The target is a bacterial DUF4326 domain-containing protein.

Target sequence: MPEVFNLYHGDYPEAAVYIGRGSKYGNPFKVGVDGTRTQVIKLFCDQVLPKLDLRPLIGCDLLCFCHPKPCHGDPILKEVKRRHG

Starting nanobody, numbered sequentially along the chain: QVQLVESGGGLVQPGGRLRLSCAASGFTDPPEWMQWYRQSPGTERELVAAINKGIDETDYGDSVKGRFTISRDNAKTTVYLEMNSLKPEDTATYYCSAIADTRVYWGRGTQVTVSS

The two are predicted to dock like this:
Amino acid sequence: MPEVFNLYHGDYPEAAVYIGRGSKYGNPFKVGVDGTRTQVIKLFCDQVLPKLDLRPLIGCDLLCFCHPKPCHGDPILKEVKRRHG
Amino acid sequence: QVQLVESGGGLVQPGGRLRLSCAASGFTDPPEWMQWYRQSPGTERELVAAINKGIDETDYGDSVKGRFTISRDNAKTTVYLEMNSLKPEDTATYYCSAIADTRVYWGRGTQVTVSS
């Protein structure tokens, strides 16, 4: 099962895909500026995720600095499975 | 071809200083993140410090906060690590890393040894 890996540890699958800030999969909403963590994840899910082409992520583990805190990576994995799974 | 080349490692006494540099080439635009990791034999590789392209976000491993400073020069696509108050437990291979778009790139590492 694809997982979200924490970039604070350097032991992650070599083929894992960075989905954080600066990538096309990044959450443009910032905690503390655009809302709480829950609110910015919801904004991402409502406004950004539906427009993303997730085909490049099929079967891929993901990387970000946010995990293990809740982040947009978990919704991305769920949506990949829903669309393509 | 993307290349990351670390330099500045060496042998230093406890309490000493070192400055690591990592020159990156082959990037069209400055990487979104540049960072340093380190690894000692028998341990997992761990993040030491990270800095974003805008130089408005930095992060440090708990064991190095207050002693190490990361910086970058986007014009040269180079990241630096200023290491102060070095301890024997800082002994490790230090790796430069960069994140561009969805990919993570790694250098070959440079050895830092802190010993009497």

All structures and binding outcomes described here are computed predictions, and none has been measured.

Round 1 applies N52S+I55G to CDR2 of the nanobody, where neither N52 nor I55 keeps a steady contact with the target. The pair scores below the starting design, which remains the working design. The variant cannot be placed on the target with confidence, so its contacts offer no explanation, and the effects of the two replacements cannot be separated.

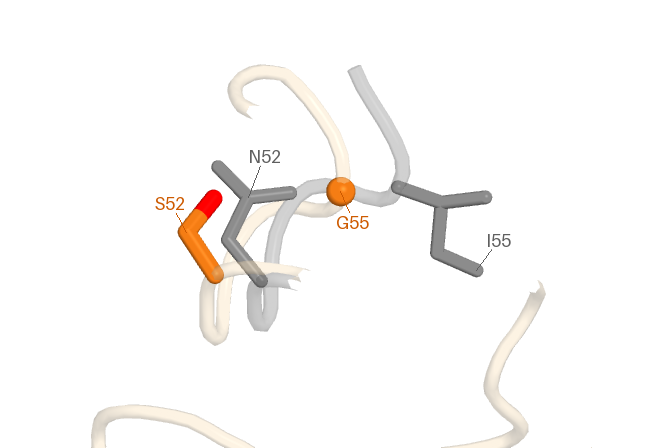
N52S+I55G in the close-up colors of gray for old side chains, orange for new ones and blue for target residues, none of which is near enough to draw here. Each close-up shows one of several predicted models, with close polar atoms joined by dashes; the text goes by what most predictions agree on, which may be fewer bonds.

Round 2 tests V104W in CDR3, where the valine only grazes target Y12 and L63. The replacement is expected to hurt and is dropped. No reliable binding arrangement emerges. Tryptophan may be too bulky for this spot, although no contacts are available to support that idea.

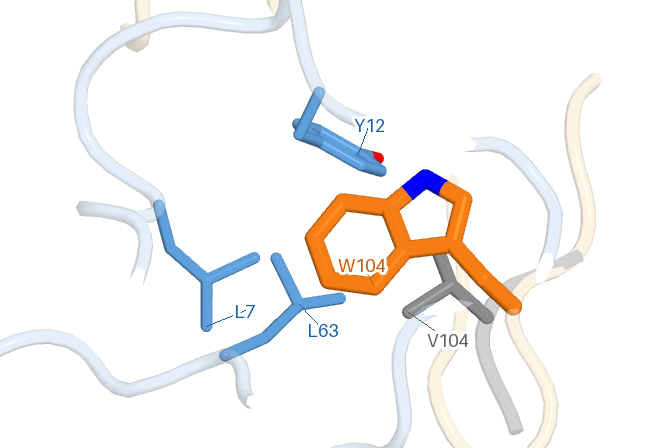
V104W with target residues L7, Y12 and L63.

Round 3 introduces A50F in CDR2, at an alanine that just reaches target F65. The variant scores far above the working design and takes its place. F50 packs against both Y8 and F65 of the target, probably filling space beside these aromatic rings that a methyl group leaves empty. Elsewhere, binder W33 gains packing on target Y18 and a hydrogen bond to the backbone of target R21, while the backbone of binder R45 gains a hydrogen bond to target D11.

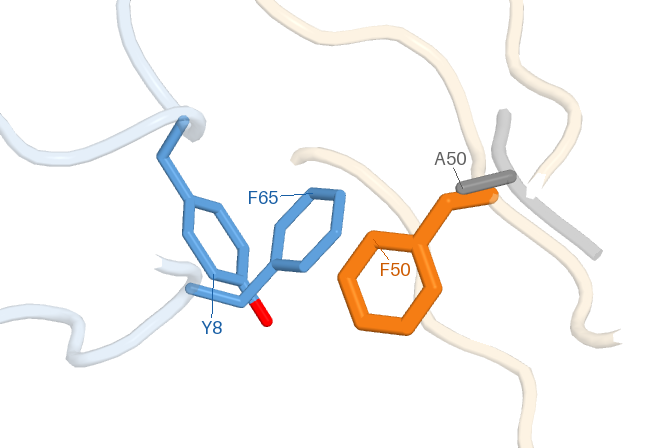
A50F with target residues Y8 and F65.

In round 4, E32R reverses the charge of a CDR1 residue that rests against target G22. This is computed to be strongly unfavorable, and the glutamate stays. R32 still touches G22 and also lies against target R21. Placing one positive side chain beside another is the likely cost.

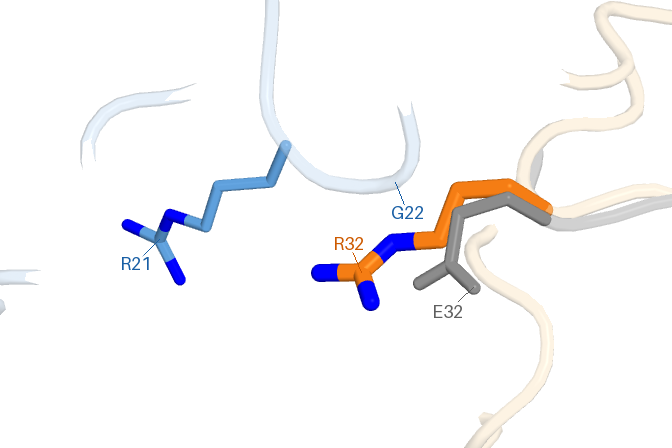
E32R with target residues R21 and G22.

Round 5 combines W33L+E57W. In CDR1, W33 packs on target Y18 and F65 and hydrogen-bonds to Y18 and the R21 backbone; in CDR2, E57 forms salt bridges with target R21 and K30. The pair scores about level with the working design and is not kept. L33 retains the packing without the hydrogen bonds, and W57 exchanges the salt bridges for packing on R21 and F65. Neighbors shift too, with binder I99 moving from target F65 to L7 and binder Y37 gaining a hydrogen bond to target Y12. Gains and losses may roughly cancel, but the share of each replacement is unknown.

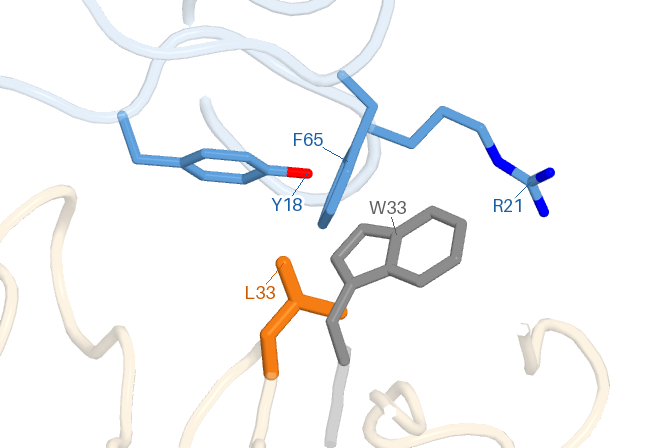
W33L with target residues Y18, R21 and F65.

Round 6 makes the single replacement W33Y, at the same tryptophan that packs on target Y18 and F65 and hydrogen-bonds to Y18 and R21. It is expected to help and joins A50F in the working design. Y33 keeps the packing on both rings, and binder E32 now lies against R21. The tryptophan's hydrogen bonds disappear, as does the salt bridge from binder E57 to R21, so the contacts do not readily explain the gain. A smaller ring may simply fit this aromatic surface more comfortably.

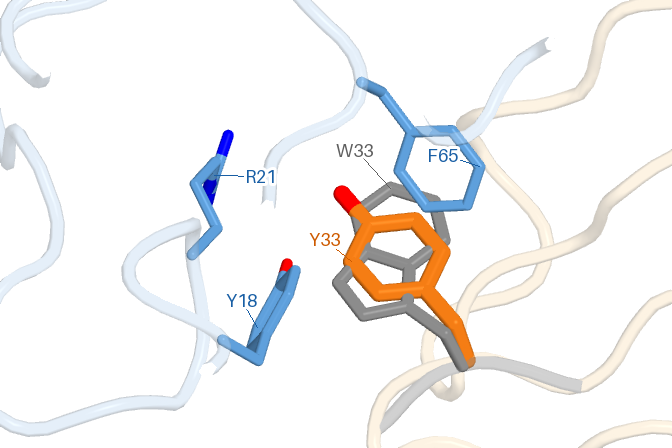
W33Y with target residues Y18, R21 and F65.

Round 7 pairs E32D+I99F. Binder E32 lies against target R21 and G22, and I99 in CDR3 packs on target Y18 and F65. The variant scores far below the working design and is discarded. Its position on the target is uncertain, so no new contacts can be assigned. The shorter acid might lose reach, or the phenylalanine might crowd the target's rings, but neither replacement is tested alone.

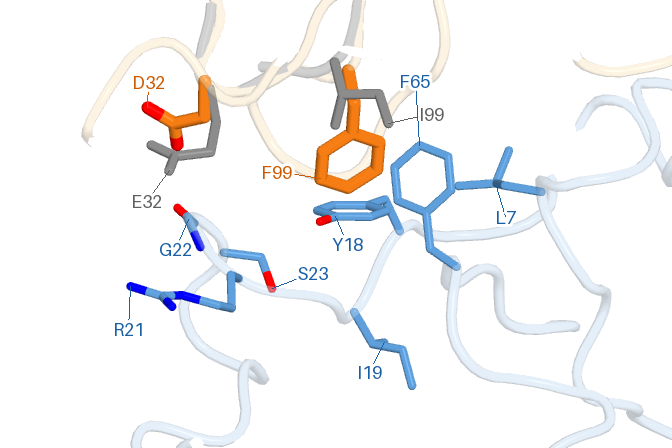
E32D+I99F laid onto the earlier design's pose, with target residues including Y18, R21, G22 and F65.

Round 8 tests D59I in CDR2, where the aspartate both packs on target Y8 and hydrogen-bonds to it. The computed effect is strongly unfavorable, so D59 is retained. I59 touches target Y8 and F65, but its hydrocarbon side chain cannot make the hydrogen bond. Binder F50 also loses its packing on Y8, and binder L47 loses its backbone hydrogen bond to that residue. The aspartate appears to provide a polar anchor that nonpolar contact does not replace.

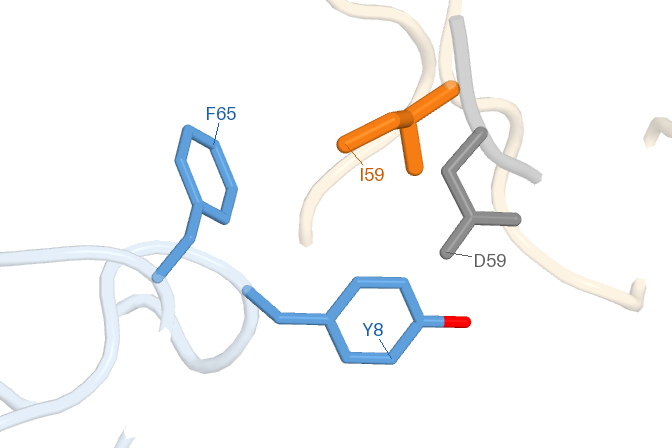
D59I with target residues Y8 and F65.

Round 9 takes N52S on its own, at a CDR2 asparagine with no persistent target contact. It is expected to make little difference, and the working design is unchanged. S52 brushes target R21, which also gains salt bridges from binder E32 and D56 and packing from binder Y33. These additions bring no clear predicted benefit, perhaps because exposed charges are already well accommodated by water.

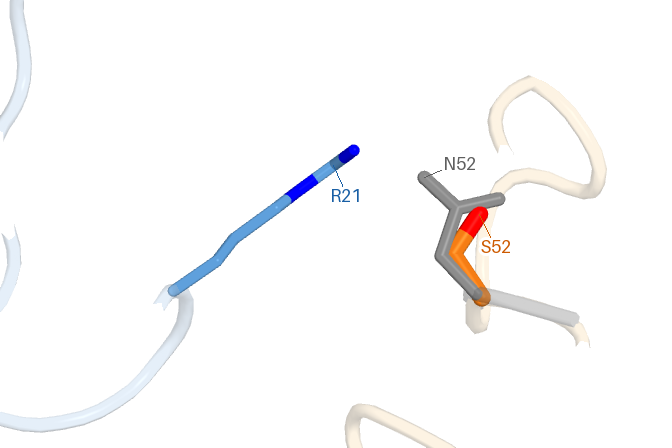
N52S with target residue R21.

In round 10, V104P replaces the CDR3 valine, which lightly touches target Y12, Y18 and L63. Proline scores below valine and is not adopted. P104 packs more fully on Y12 and L63, and binder I99 gains target L7, while binder E32 loses its packing on target R21. Proline restricts the backbone and removes its amide hydrogen, which may disturb the loop. With tryptophan also unfavorable, valine seems to suit the local shape better than either alternative.

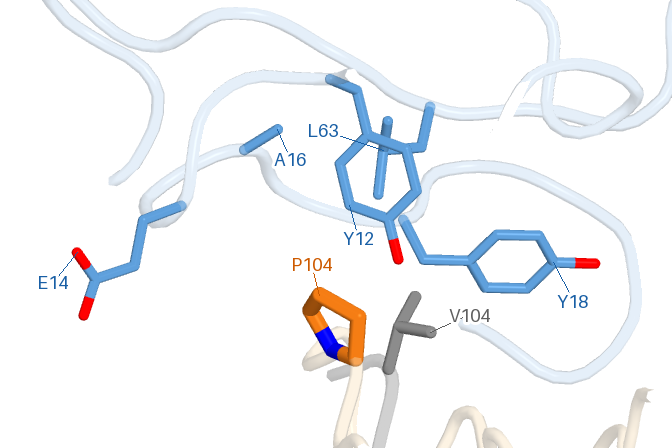
V104P with target residues Y12, E14, A16, Y18 and L63.

Round 11 applies N52S+R103I. Binder N52 has no steady partner, and R103 in CDR3 makes only slight contact with target Y18. The combination is computed to be favorable, and both replacements enter the working design. I103 likewise only skims Y18, while S52 brushes target R21 and the same contacts form around that arginine as in round 9. Since N52S alone is about neutral, the gain seems to require R103I, either by itself or together with the serine. The contacts do not show why, although isoleucine could favor a useful CDR3 conformation.

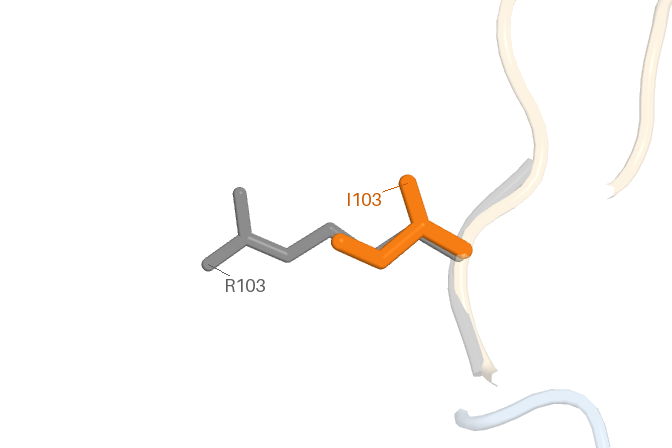
R103I, with no target residue near enough to be drawn.

Round 12 repeats D59I on the updated working design, in which D59 still packs on and hydrogen-bonds to target Y8. The replacement is expected to hurt substantially and is again rejected. I59 keeps only the packing. Binder E32 loses its contacts with target R21, and the backbone of binder R45 loses its hydrogen bond to target D11. These secondary losses differ from those in round 8, which points to the missing hydrogen bond to Y8 as the likely common cause.

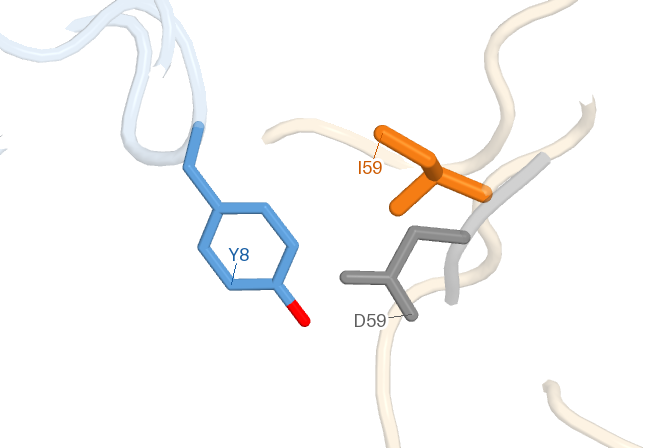
D59I with target residue Y8.

Round 13 introduces P30L in CDR1, at a proline that makes no lasting contact with the target. The two residues score about the same, and proline stays. L30 finds no steady partner either, so the position probably contributes little to the interface.

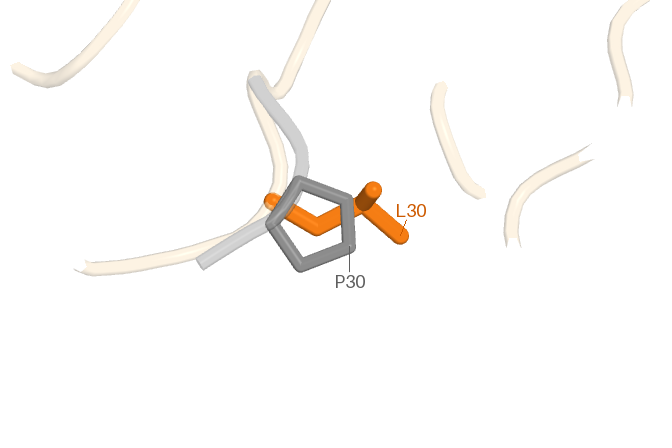
P30L, with no target residue within drawing range.

Round 14 combines G54D+D59I in CDR2. G54 has no regular target contact, whereas D59 packs on target Y8 and forms a hydrogen bond with it. This variant falls far below the working design in score and is set aside. D54 makes a salt bridge with target R21, but I59 again lacks the bond to Y8, and binder R45 loses its packing on target G10 and its hydrogen bond to D11. Given rounds 8 and 12, D59I probably accounts for the decline, which the added salt bridge does not offset.

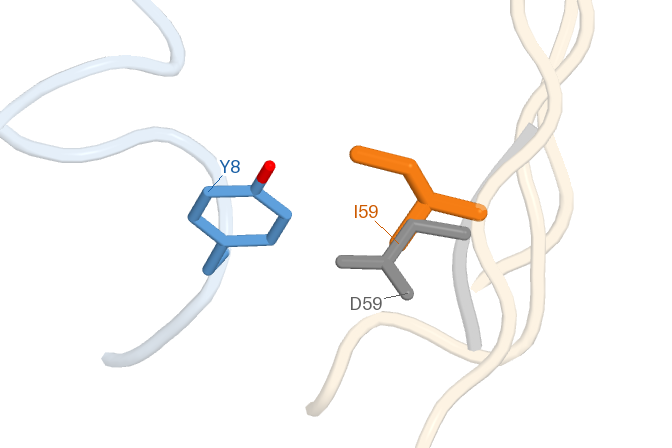
The D59I replacement and target residue Y8.

Round 15 applies G54D+I55G to adjacent CDR2 residues, neither in steady contact with the target. The pair is computed to be roughly neutral and is not carried forward. Both positions remain without a stable partner, so the D54 salt bridge of round 14 does not recur. This part of the loop appears to tolerate some change, and I55G is not unfavorable in every combination, despite round 1.

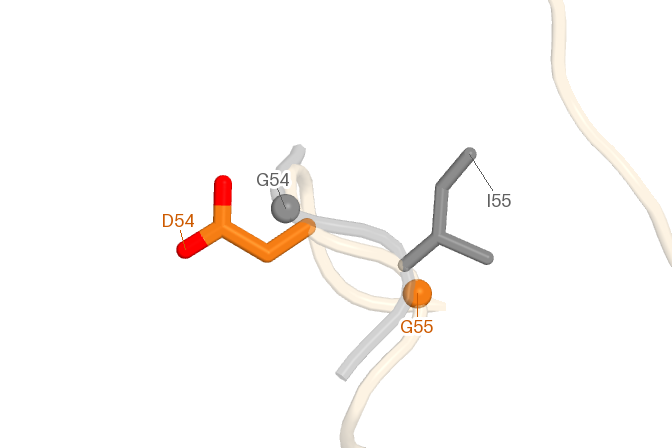
G54D+I55G, with no target residue close enough to appear.

Round 16 tests F50I, at the CDR2 phenylalanine that packs on target Y8 and F65. Isoleucine is computed to be much less favorable, and F50 is retained. I50 touches F65 but no longer packs on Y8. Binder Y33 also loses its packing on target Y18, binder Y37 its packing on G10, and binder E32 its salt bridge with R21. Together with round 3, this suggests that a nonpolar side chain is not enough here, and that a broad ring is needed to span Y8 and F65.

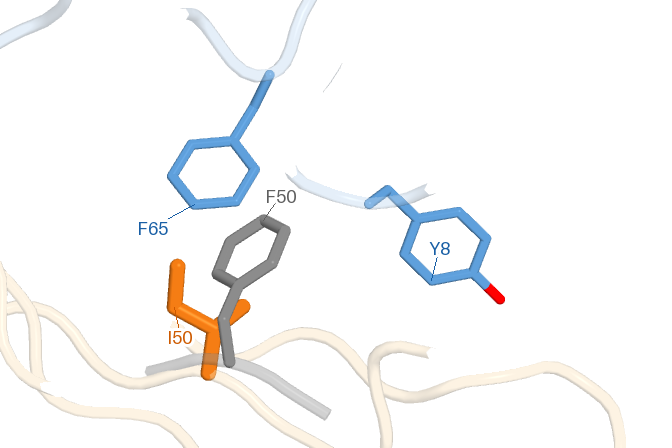
F50I with target residues Y8 and F65.

The best design overall is the one from round 11, carrying W33Y+A50F+N52S+R103I. It scores far above the starting nanobody, and its interface is predicted with confidence.

Final sequence: QVQLVESGGGLVQPGGRLRLSCAASGFTDPPEYMQWYRQSPGTERELVAFISKGIDETDYGDSVKGRFTISRDNAKTTVYLEMNSLKPEDTATYYCSAIADTIVYWGRGTQVTVSS

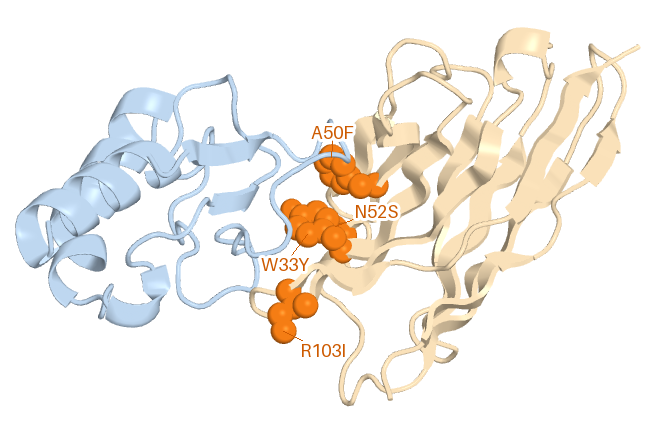
The whole final complex, with the target in pale blue, the binder in pale orange and the side chains that differ from the start as orange spheres.

The predictions favor a binder that covers the target's aromatic residues Y8, Y18 and F65 with well-fitted side chains. Phenylalanine at binder position 50 spans Y8 and F65 and is strongly preferred to alanine or isoleucine. Tyrosine at 33, preferred to tryptophan, covers Y18 and F65 alongside I99. Aspartate at 59 supplies a hydrogen bond to Y8 that appears central to predicted binding.

Around this core, the target's R21 and K30 are met by acidic binder residues, with E32, D56 and E57 pairing with R21 and D56 also with K30. Extra salt bridges do not in themselves improve the predictions. In CDR3, valine is the best residue tried at 104, and isoleucine is favored at 103 in the presence of S52. Further contacts come from positions that are never varied: binder Y37, R45 and L47 hydrogen-bond to the backbone of target L7, G10 and Y8, respectively, T102 pairs with the backbone of target Y18, and W106 engages target Y12.

The predictions argue against arginine at binder position 32, isoleucine at 50 or 59, tryptophan or proline at 104, and the combination E32D+I99F. Positions 30, 54 and 55 have no steady target contact in the final design and offer no predicted gain from the replacements tried.